A minibinder against GrdX, change by change

The starting design is a 64-residue minibinder with three helices, the first two providing most of its contact surface. Its target is the GrdX protein of Proteiniborus sp. DW1, possibly a single domain of it. All structures and binding effects described here are computed, not measured.

Target sequence: MEKVIITNNPLIKEKFASTYEVELYHKDYLGVLETVRDKIHLGHELLSHPLAGSIKPNETPYRTILISKNKKQLDMKSLTIIESAIETTKKFIANRPTPDWKDIALFDFQTVDLSLIENVLSNLI

Starting binder: SNLTFDEAYDIALLSMLKSLASLRESGKDNKENIQSVIKEYNQDIQKLKEEYPDDPETKDFPTF

Folding the sequences together gives this model.
């Protein structure tokens, strides 16, 4: 299945742009989720869980999500999952906004995000 | 433990970030070691969710 990587993490673009179609957005975590929701309404389906990992969605600024390249009819399973992920993210941000992390911590969050998507990609092939 | 879920979570998160920094500073930040640190963090979070079953965030907190 052909795949598109949706991300706000520049490390993903650096690592995978020669191998996969990567769409890098200058958006926050919630913005990435909302971008994926728009893709799902266009007929793309989720190939990874939008809240994968054990980091609260308000703690990390980075998110990488895998979707199908080909468009089909609206996938209700994907829509239900992304809407739930958006609601959860809003709840966590409203309770505690993303900390103003120092640059070294930001890089560590990028590294964790890379490791998560690497595991997803290895399990799909 | 006398810690709240949020306090215990923050300790676990900061411990993971410290472990990643230590790997980087020692030149041991290869894929396998990074994945091992993250796996340990995930196990710690799962344990915390079991220790704090009444905290509202444990029910909504994603783990995968």
């Amino acid at each position: 299945m052909e795949k598109v990587i949706i991300t706000n993490n520049p490390l993903i673009k650096e690592k995978f742009a020669s191998t996969y179609e990567v769409e890098l957005y200058h958006k926050d975590y919630l913005g990435v989720l909302e971008t994926v929701r728009d893709k799902i309404h266009l007929g793309h389906e989720l190939l990874s869980h939008p809240l994968a990992g054990s980091i609260k969605p308000n703690e990390t600024p980075y998110r990488t999500i895998l979707i199908s390249k080909n468009k089909k009819q609206l996938d209700m399973k994907s829509l239900t999952i992304i809407e739930s992920a958006i609601e959860t993210t809003k709840k966590f941000i409203a309770n505690r906004p993303t900390p103003d992390w120092k640059d070294i911590a930001l890089f560590d969050f990028q590294t964790v995000d890379l490791s998560l998507i690497e595991n997803v990609l290895s399990n799909l092939i | 433990s006398n810690l709240t879920f949020d306090e215990a979570y923050d300790i676990a998160l900061l411990s993971m970030l410290k472990s990643l920094a230590s790997l980087r500073e020692s030149g041991k930040d290869n894929k396998e070691n990074i994945q091992s640190v993250i796996k340990e963090y995930n196990q710690d979070i799962q344990k915390l969710k079991e220790e704090y079953p009444d905290d509202p965030e444990t029910k909504d907190f994603p783990t995968f």

Binder helix 1 lays Leu13, Met16, Leu17 and Leu20 across the target's Trp101, Asp108, Phe109 and Val112. The binder's Tyr9, Tyr41 and Phe61 gather around the target loop at Ser54, Ile55 and Lys56. Each round is compared with the working design, the best so far, which changes only when a variant improves on it.

What does p.Tyr9Gln/p.Gln35Leu do? Tyr9, in helix 1, lies against the target's Lys56 and Glu59 and hydrogen-bonds to the Lys56 backbone; Gln35, in helix 2, grazes Ser115 and Asn119. The modelled interaction gets weaker. Gln9 hydrogen-bonds to Lys56 and Glu59, Leu35 only brushes Ser115, and binder Glu57 loses its salt bridge to Lys56. The missing ring may matter, but neither change is tested alone.

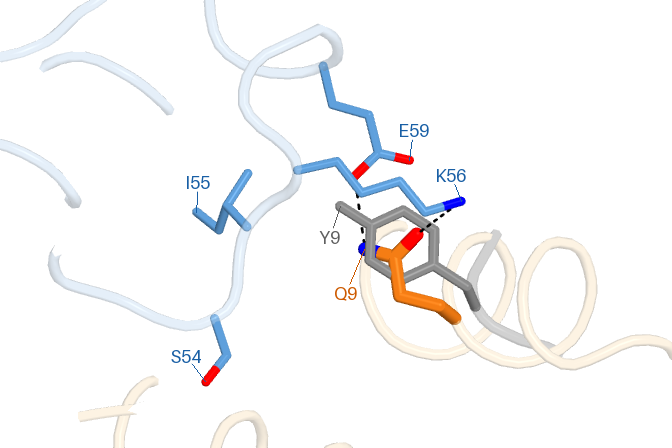
The change p.Tyr9Gln beside target Ser54, Ile55, Lys56 and Glu59, with the old side chain gray, the new one orange and target residues blue. These views use one predicted model apiece and draw its polar contacts as dashes; the description keeps to bonds found in a majority of the models.

How does p.Lys31Arg fare, given that Lys31 in helix 2 scarcely reaches the target's Glu118? It is predicted to be tolerated, without a gain. Arg31 forms a salt bridge with Glu118, but such a pair probably earns little if water can compete for both charges.

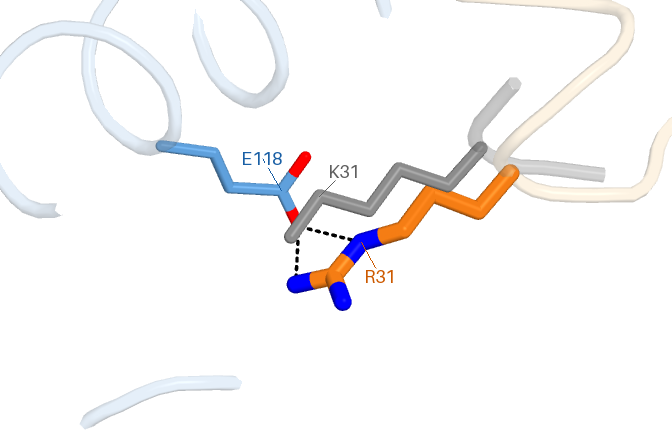
The change p.Lys31Arg beside target Glu118.

What follows from p.Ala21Thr/p.Ser26Thr, at helix 1 positions with no lasting target contact? The pair is predicted to be advantageous and enters the working design. Thr21 rests against the target's Ile104 and hydrogen-bonds to Asp108, while binder Leu14 gains contact with Trp101. Threonine's methyl and hydroxyl groups plausibly suit this mixed patch. Thr26 stays clear of the target, though its contribution cannot be separated.

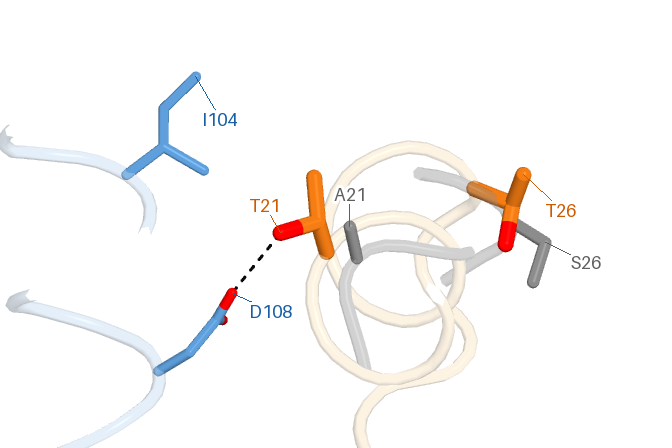
The changes p.Ala21Thr/p.Ser26Thr with target Ile104 and Asp108.

And p.Glu57Asn/p.Phe64Arg? Glu57, in helix 3, pairs with the target's Lys56 and touches Phe92; Phe64, ending the binder's tail, meets Gly53. The modelled interaction is essentially unchanged. Asn57 only skims Phe92, and Arg64 makes a backbone-to-backbone hydrogen bond with Gly53. Both old side chains seem dispensable, unless the effects cancel.

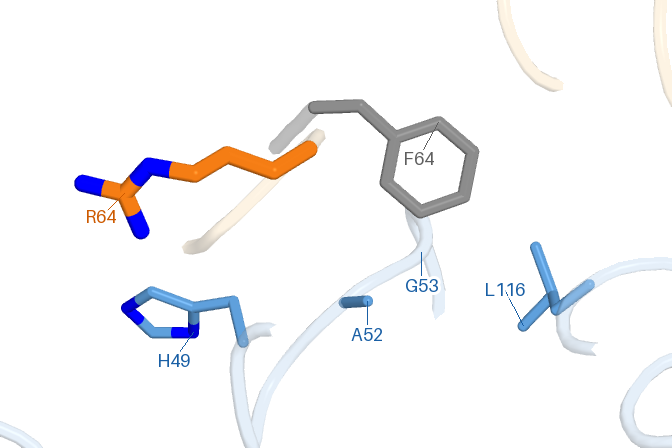
The change p.Phe64Arg near target His49, Ala52, Gly53 and Leu116.

What happens with p.Arg24Glu? Arg24, in helix 1, leans on the target's Phe107 and forms a salt bridge with Asp108. The reversal is predicted to be tolerated, and the working design keeps arginine. Glu24 still touches Phe107 despite sitting near the similarly charged Asp108, suggesting that the salt bridge is not essential.

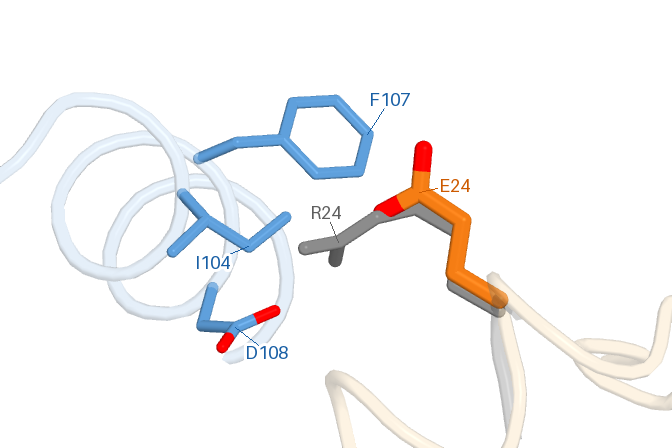
The change p.Arg24Glu near target Ile104, Phe107 and Asp108.

Where does p.Met16Tyr lead, when Met16 in helix 1 rests on the target's Val112? To a weaker modelled interaction. Tyr16 reaches both Ile55 and Val112, but binder Ile38 loses Val112 and binder Tyr41 loses Ile55. The rigid ring probably crowds neighbours that flexible methionine accommodates.

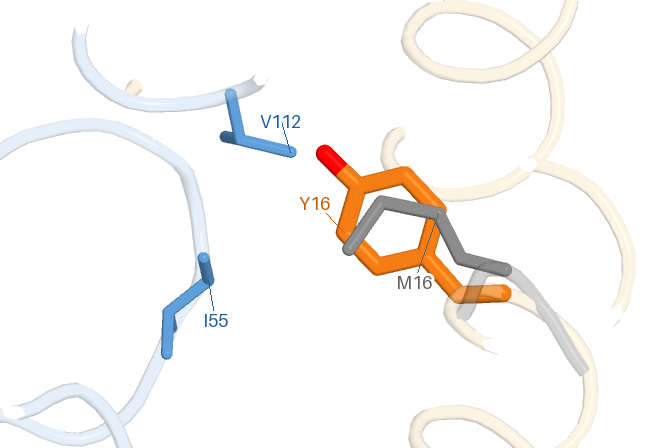
The change p.Met16Tyr with target Ile55 and Val112.

What about p.Phe61Leu, where the tail's Phe61 touches the target's Ser54, Lys56 and Phe92? Predicted binding holds roughly level, so phenylalanine stays. Leu61 retains only the Lys56 contact. Apparently a smaller hydrophobic side chain can serve here.

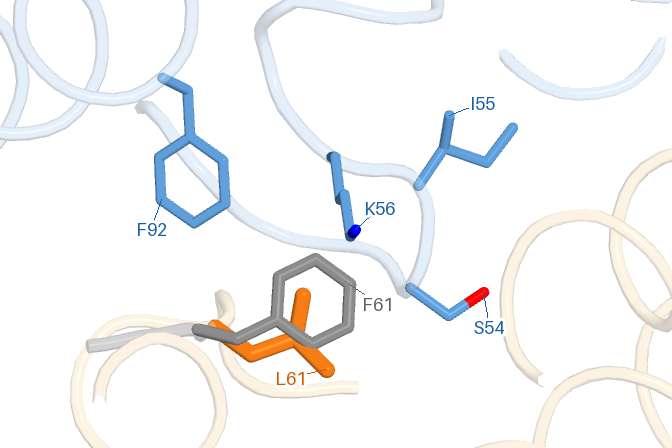
The change p.Phe61Leu among target Ser54, Ile55, Lys56 and Phe92.

How does p.Leu13His play out? Leu13, in helix 1, sits among the target's Ile55, Glu59, Trp101 and Phe109. The change is predicted to be severely damaging. His13 keeps Glu59 and Phe109, but Trp101 loses contact with binder positions 13, 14 and 17. A polar ring likely fits poorly in this largely hydrophobic site.

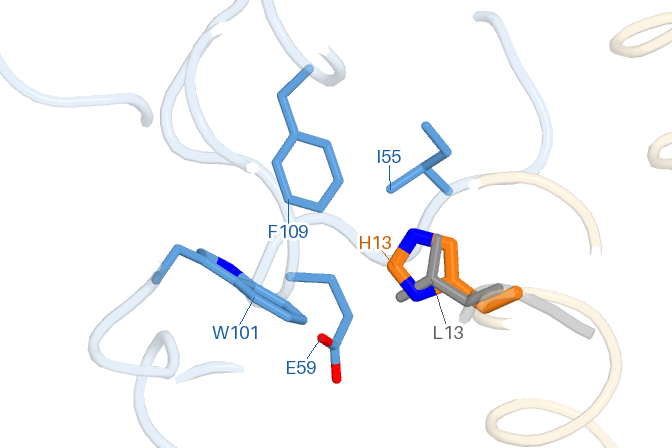
The change p.Leu13His among target Ile55, Glu59, Trp101 and Phe109.

What comes of p.Ile38Val/p.Ile45Gln, in helix 2, where the isoleucines touch the target's Val112 and Ser54 respectively? The modelled interaction weakens. Both replacements keep those partners, although binder Leu14 loses Trp101. Reduced hydrophobic bulk is a possible cause, but the contacts give no clear explanation.

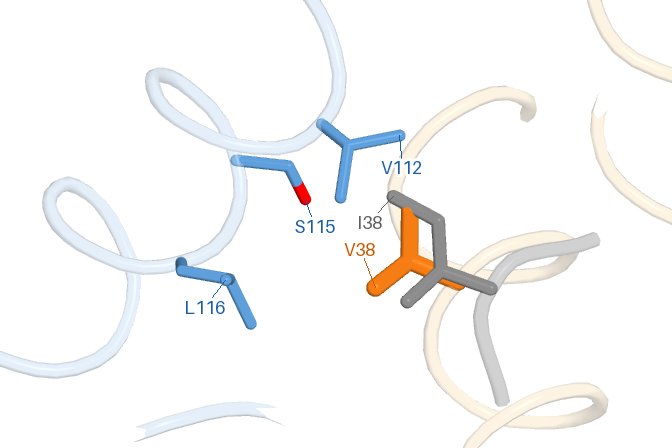
The change p.Ile38Val near target Val112, Ser115 and Leu116.

What is the effect of p.Asn42Tyr/p.Glu57Asp? Asn42, in helix 2, hydrogen-bonds to the target's Ser54, while Glu57 engages Lys56 and Phe92. The pair is predicted to be tolerated but brings no improvement. Tyr42 lies over Gly53 and Ser54, perhaps making up for the hydrogen bond, and Asp57 loses regular contact with the target. Again, Glu57 looks optional.

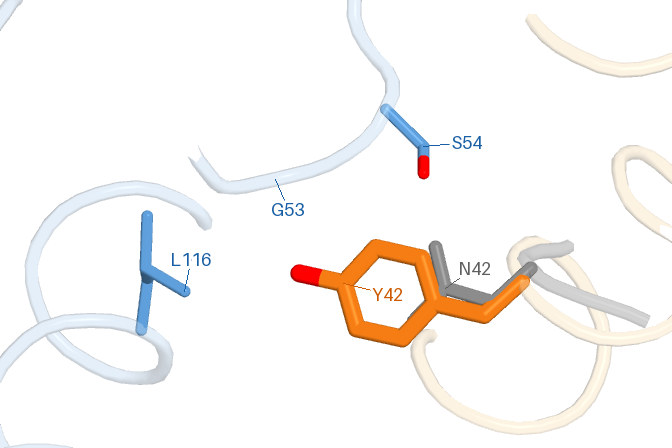
The change p.Asn42Tyr near target Gly53, Ser54 and Leu116.

How is p.Arg24Ala/p.Ile34His received? Arg24 contacts the target's Phe107 and Asp108, and Ile34, in helix 2, rests on Thr111. The modelled interaction gets much weaker. Ala24 no longer reaches the target, while His34 stays on Thr111 and hydrogen-bonds to it and Ser115. Losing the Phe107 contact or placing a polar ring at 34 could each be responsible.

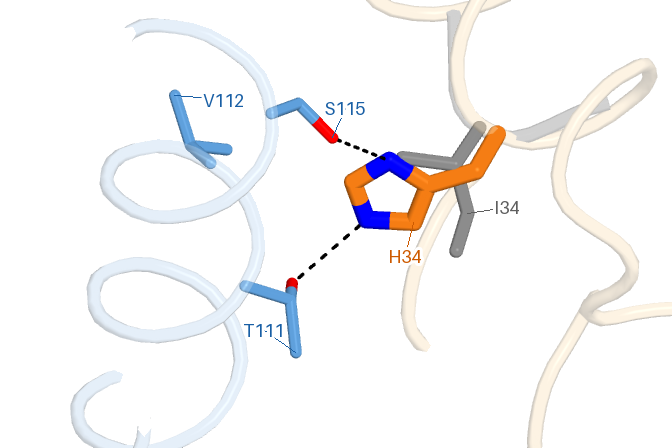
The change p.Ile34His near target Thr111, Val112 and Ser115.

What does p.Tyr9Phe/p.Leu13Pro bring? Tyr9 hydrogen-bonds to the backbone of the target's Lys56, and Leu13 fills the site by Trp101 and Phe109. Predicted binding falls sharply. Phe9 still touches Lys56 but lacks the hydroxyl for that bond, and Pro13 merely grazes Glu59. Proline tends to disrupt helices and is the likelier culprit, though it is not isolated.

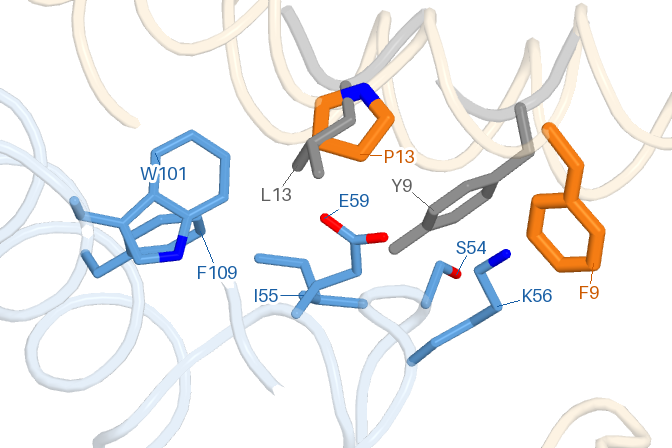
The changes p.Tyr9Phe/p.Leu13Pro with target Ser54, Ile55, Lys56, Glu59, Trp101 and Phe109.

What of p.Phe5Tyr, early in helix 1, where Phe5 only brushes the target's Lys56? The modelled interaction gets stronger, and the working design takes this change. Tyr5 itself is just as remote. However, binder Tyr9 moves its hydrogen bond to the Ser54 backbone, Met16 gains Ile55 and Phe61 gains Pro57. Any benefit seems indirect, through how the neighbours settle.

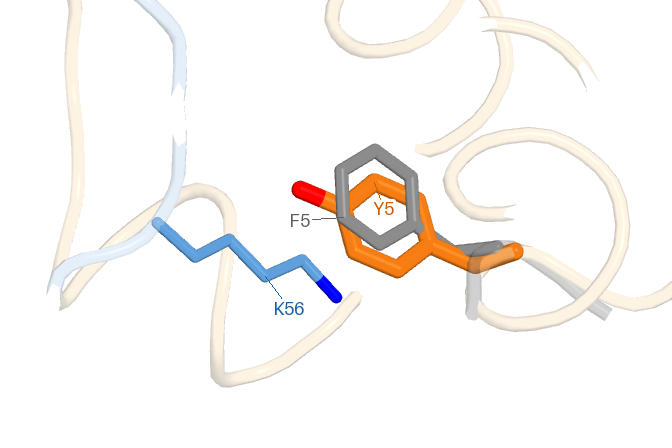
The change p.Phe5Tyr beside target Lys56.

How does p.Arg24Tyr/p.Phe61Ile compare? Arg24 meets the target's Phe107 and Asp108; Phe61 now spans Leu51, Ser54 through Pro57, and Phe92. The pair is predicted to be damaging. Tyr24 keeps Phe107 without the salt bridge, and Ile61 touches only Ser54. Isoleucine's branching may fit less well than leucine did, but the tyrosine could also be at fault.

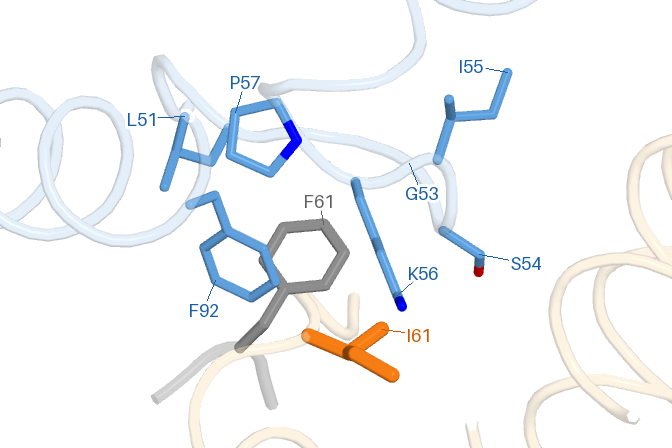
The change p.Phe61Ile near target Leu51, Ser54, Ile55, Lys56, Pro57 and Phe92.

Where does p.Leu17Phe/p.Phe61Ser leave things? Leu17, in helix 1, lies against the target's Trp101 and Phe109, and Phe61 covers the Lys56 loop and Phe92. Binding is predicted to suffer heavily. Phe17 trades Trp101 for Asp108, binder Leu13 and Leu14 also lose Trp101, and Ser61 hardly reaches Phe92. Two hydrophobic patches appear disturbed at once.

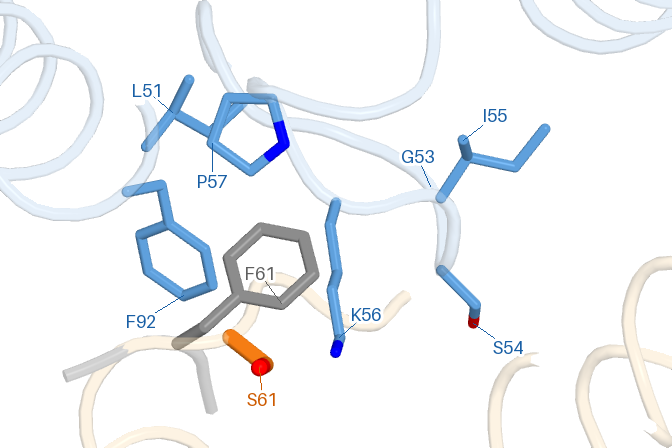
The change p.Phe61Ser near target Leu51, Ser54, Ile55, Lys56, Pro57 and Phe92.

What results from p.Arg24Gly/p.Gln35Glu? Arg24 touches the target's Phe107 and Asp108, while Gln35 now hydrogen-bonds to Asn119. A weaker modelled interaction results. Gly24 makes no lasting contact, and Glu35 loses the hydrogen bond and sits near the target's acidic Glu118. Charge repulsion and glycine's poor helix propensity are both plausible costs.

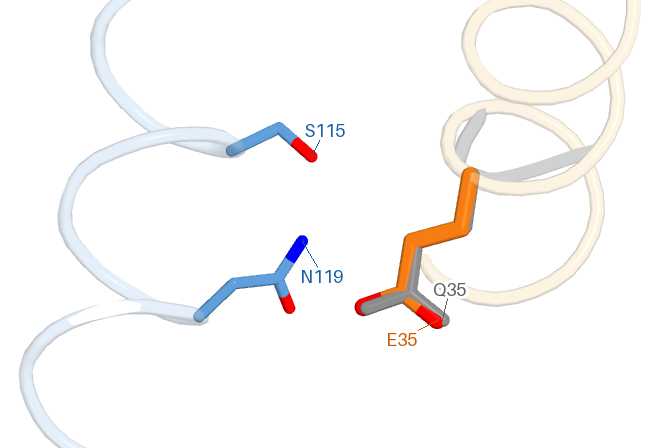
The change p.Gln35Glu near target Ser115 and Asn119.

And p.Leu20Asn, where Leu20 in helix 1 presses against the target's Asp108? This is predicted to be very damaging. Asn20 only skims Asp108 and Thr111, binder Leu14 and Leu17 lose Trp101, and Thr21 loses Ile104. Although its partner is charged, leucine's shape and nonpolar surface seem to seat this stretch of helix.

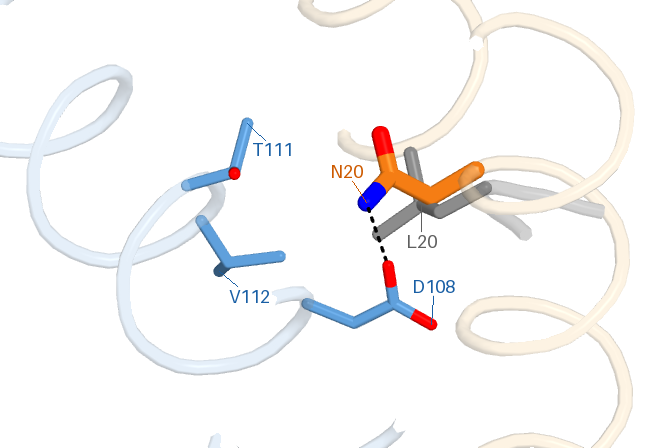
The change p.Leu20Asn near target Asp108, Thr111 and Val112.

What does p.Leu20Ile/p.Arg24Val do, with both old residues touching the target's Asp108 and Arg24 also reaching Phe107? The modelled interaction gets weaker. The binder settles in a different position, with Ile20 on Val112, Val24 on Thr111 and Leu13 parted from Trp101. These side chains branch close to the backbone and may fit the helix poorly, though neither can be singled out.

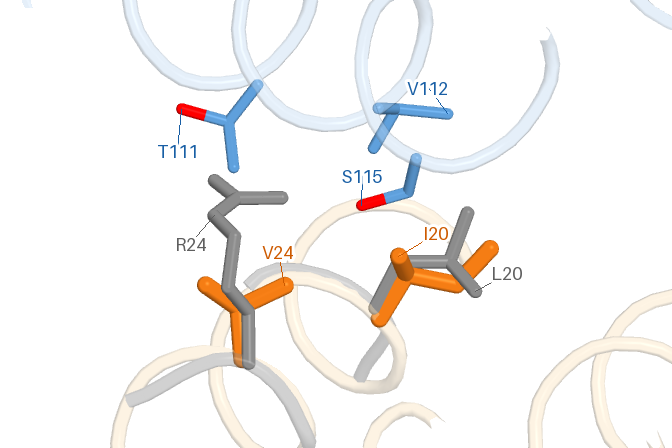
The changes p.Leu20Ile/p.Arg24Val near target Thr111, Val112 and Ser115, with the old binder superimposed on the new pose.

The best design overall carries p.Phe5Tyr/p.Ala21Thr/p.Ser26Thr. It is predicted to bind far better than the starting design, and its interface is modelled with confidence.

Final binder: SNLTYDEAYDIALLSMLKSLTSLRETGKDNKENIQSVIKEYNQDIQKLKEEYPDDPETKDFPTF

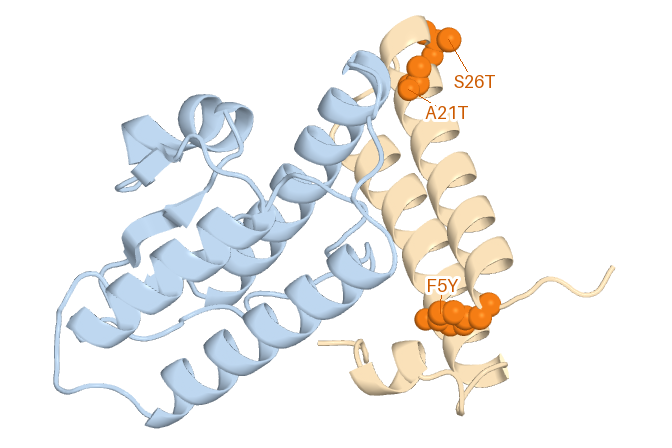
The final complex, with the target pale blue, the binder pale orange and side chains that differ from the start as orange spheres.

For this target, the predictions favor a closely fitted hydrophobic face on binder helix 1: leucine at 13 and 20, and flexible methionine at 16. They also favor tyrosine at 5 and the threonine pair at 21 and 26, with Thr21 meeting the target's Ile104 and Asp108. Paired changes suggest keeping Leu17 against Trp101, Tyr9 and a sizeable hydrophobic residue at 61 against the Lys56 loop, isoleucines along helix 2, and a long side chain at 24 that reaches Phe107. The charges at binder positions 24 and 57 appear negotiable, and a salt bridge from 31 adds little. The predictions argue against polar residues at 13 or 20, proline at 13, a bulky ring at 16, and changes that pull helix 1 away from the target's Trp101.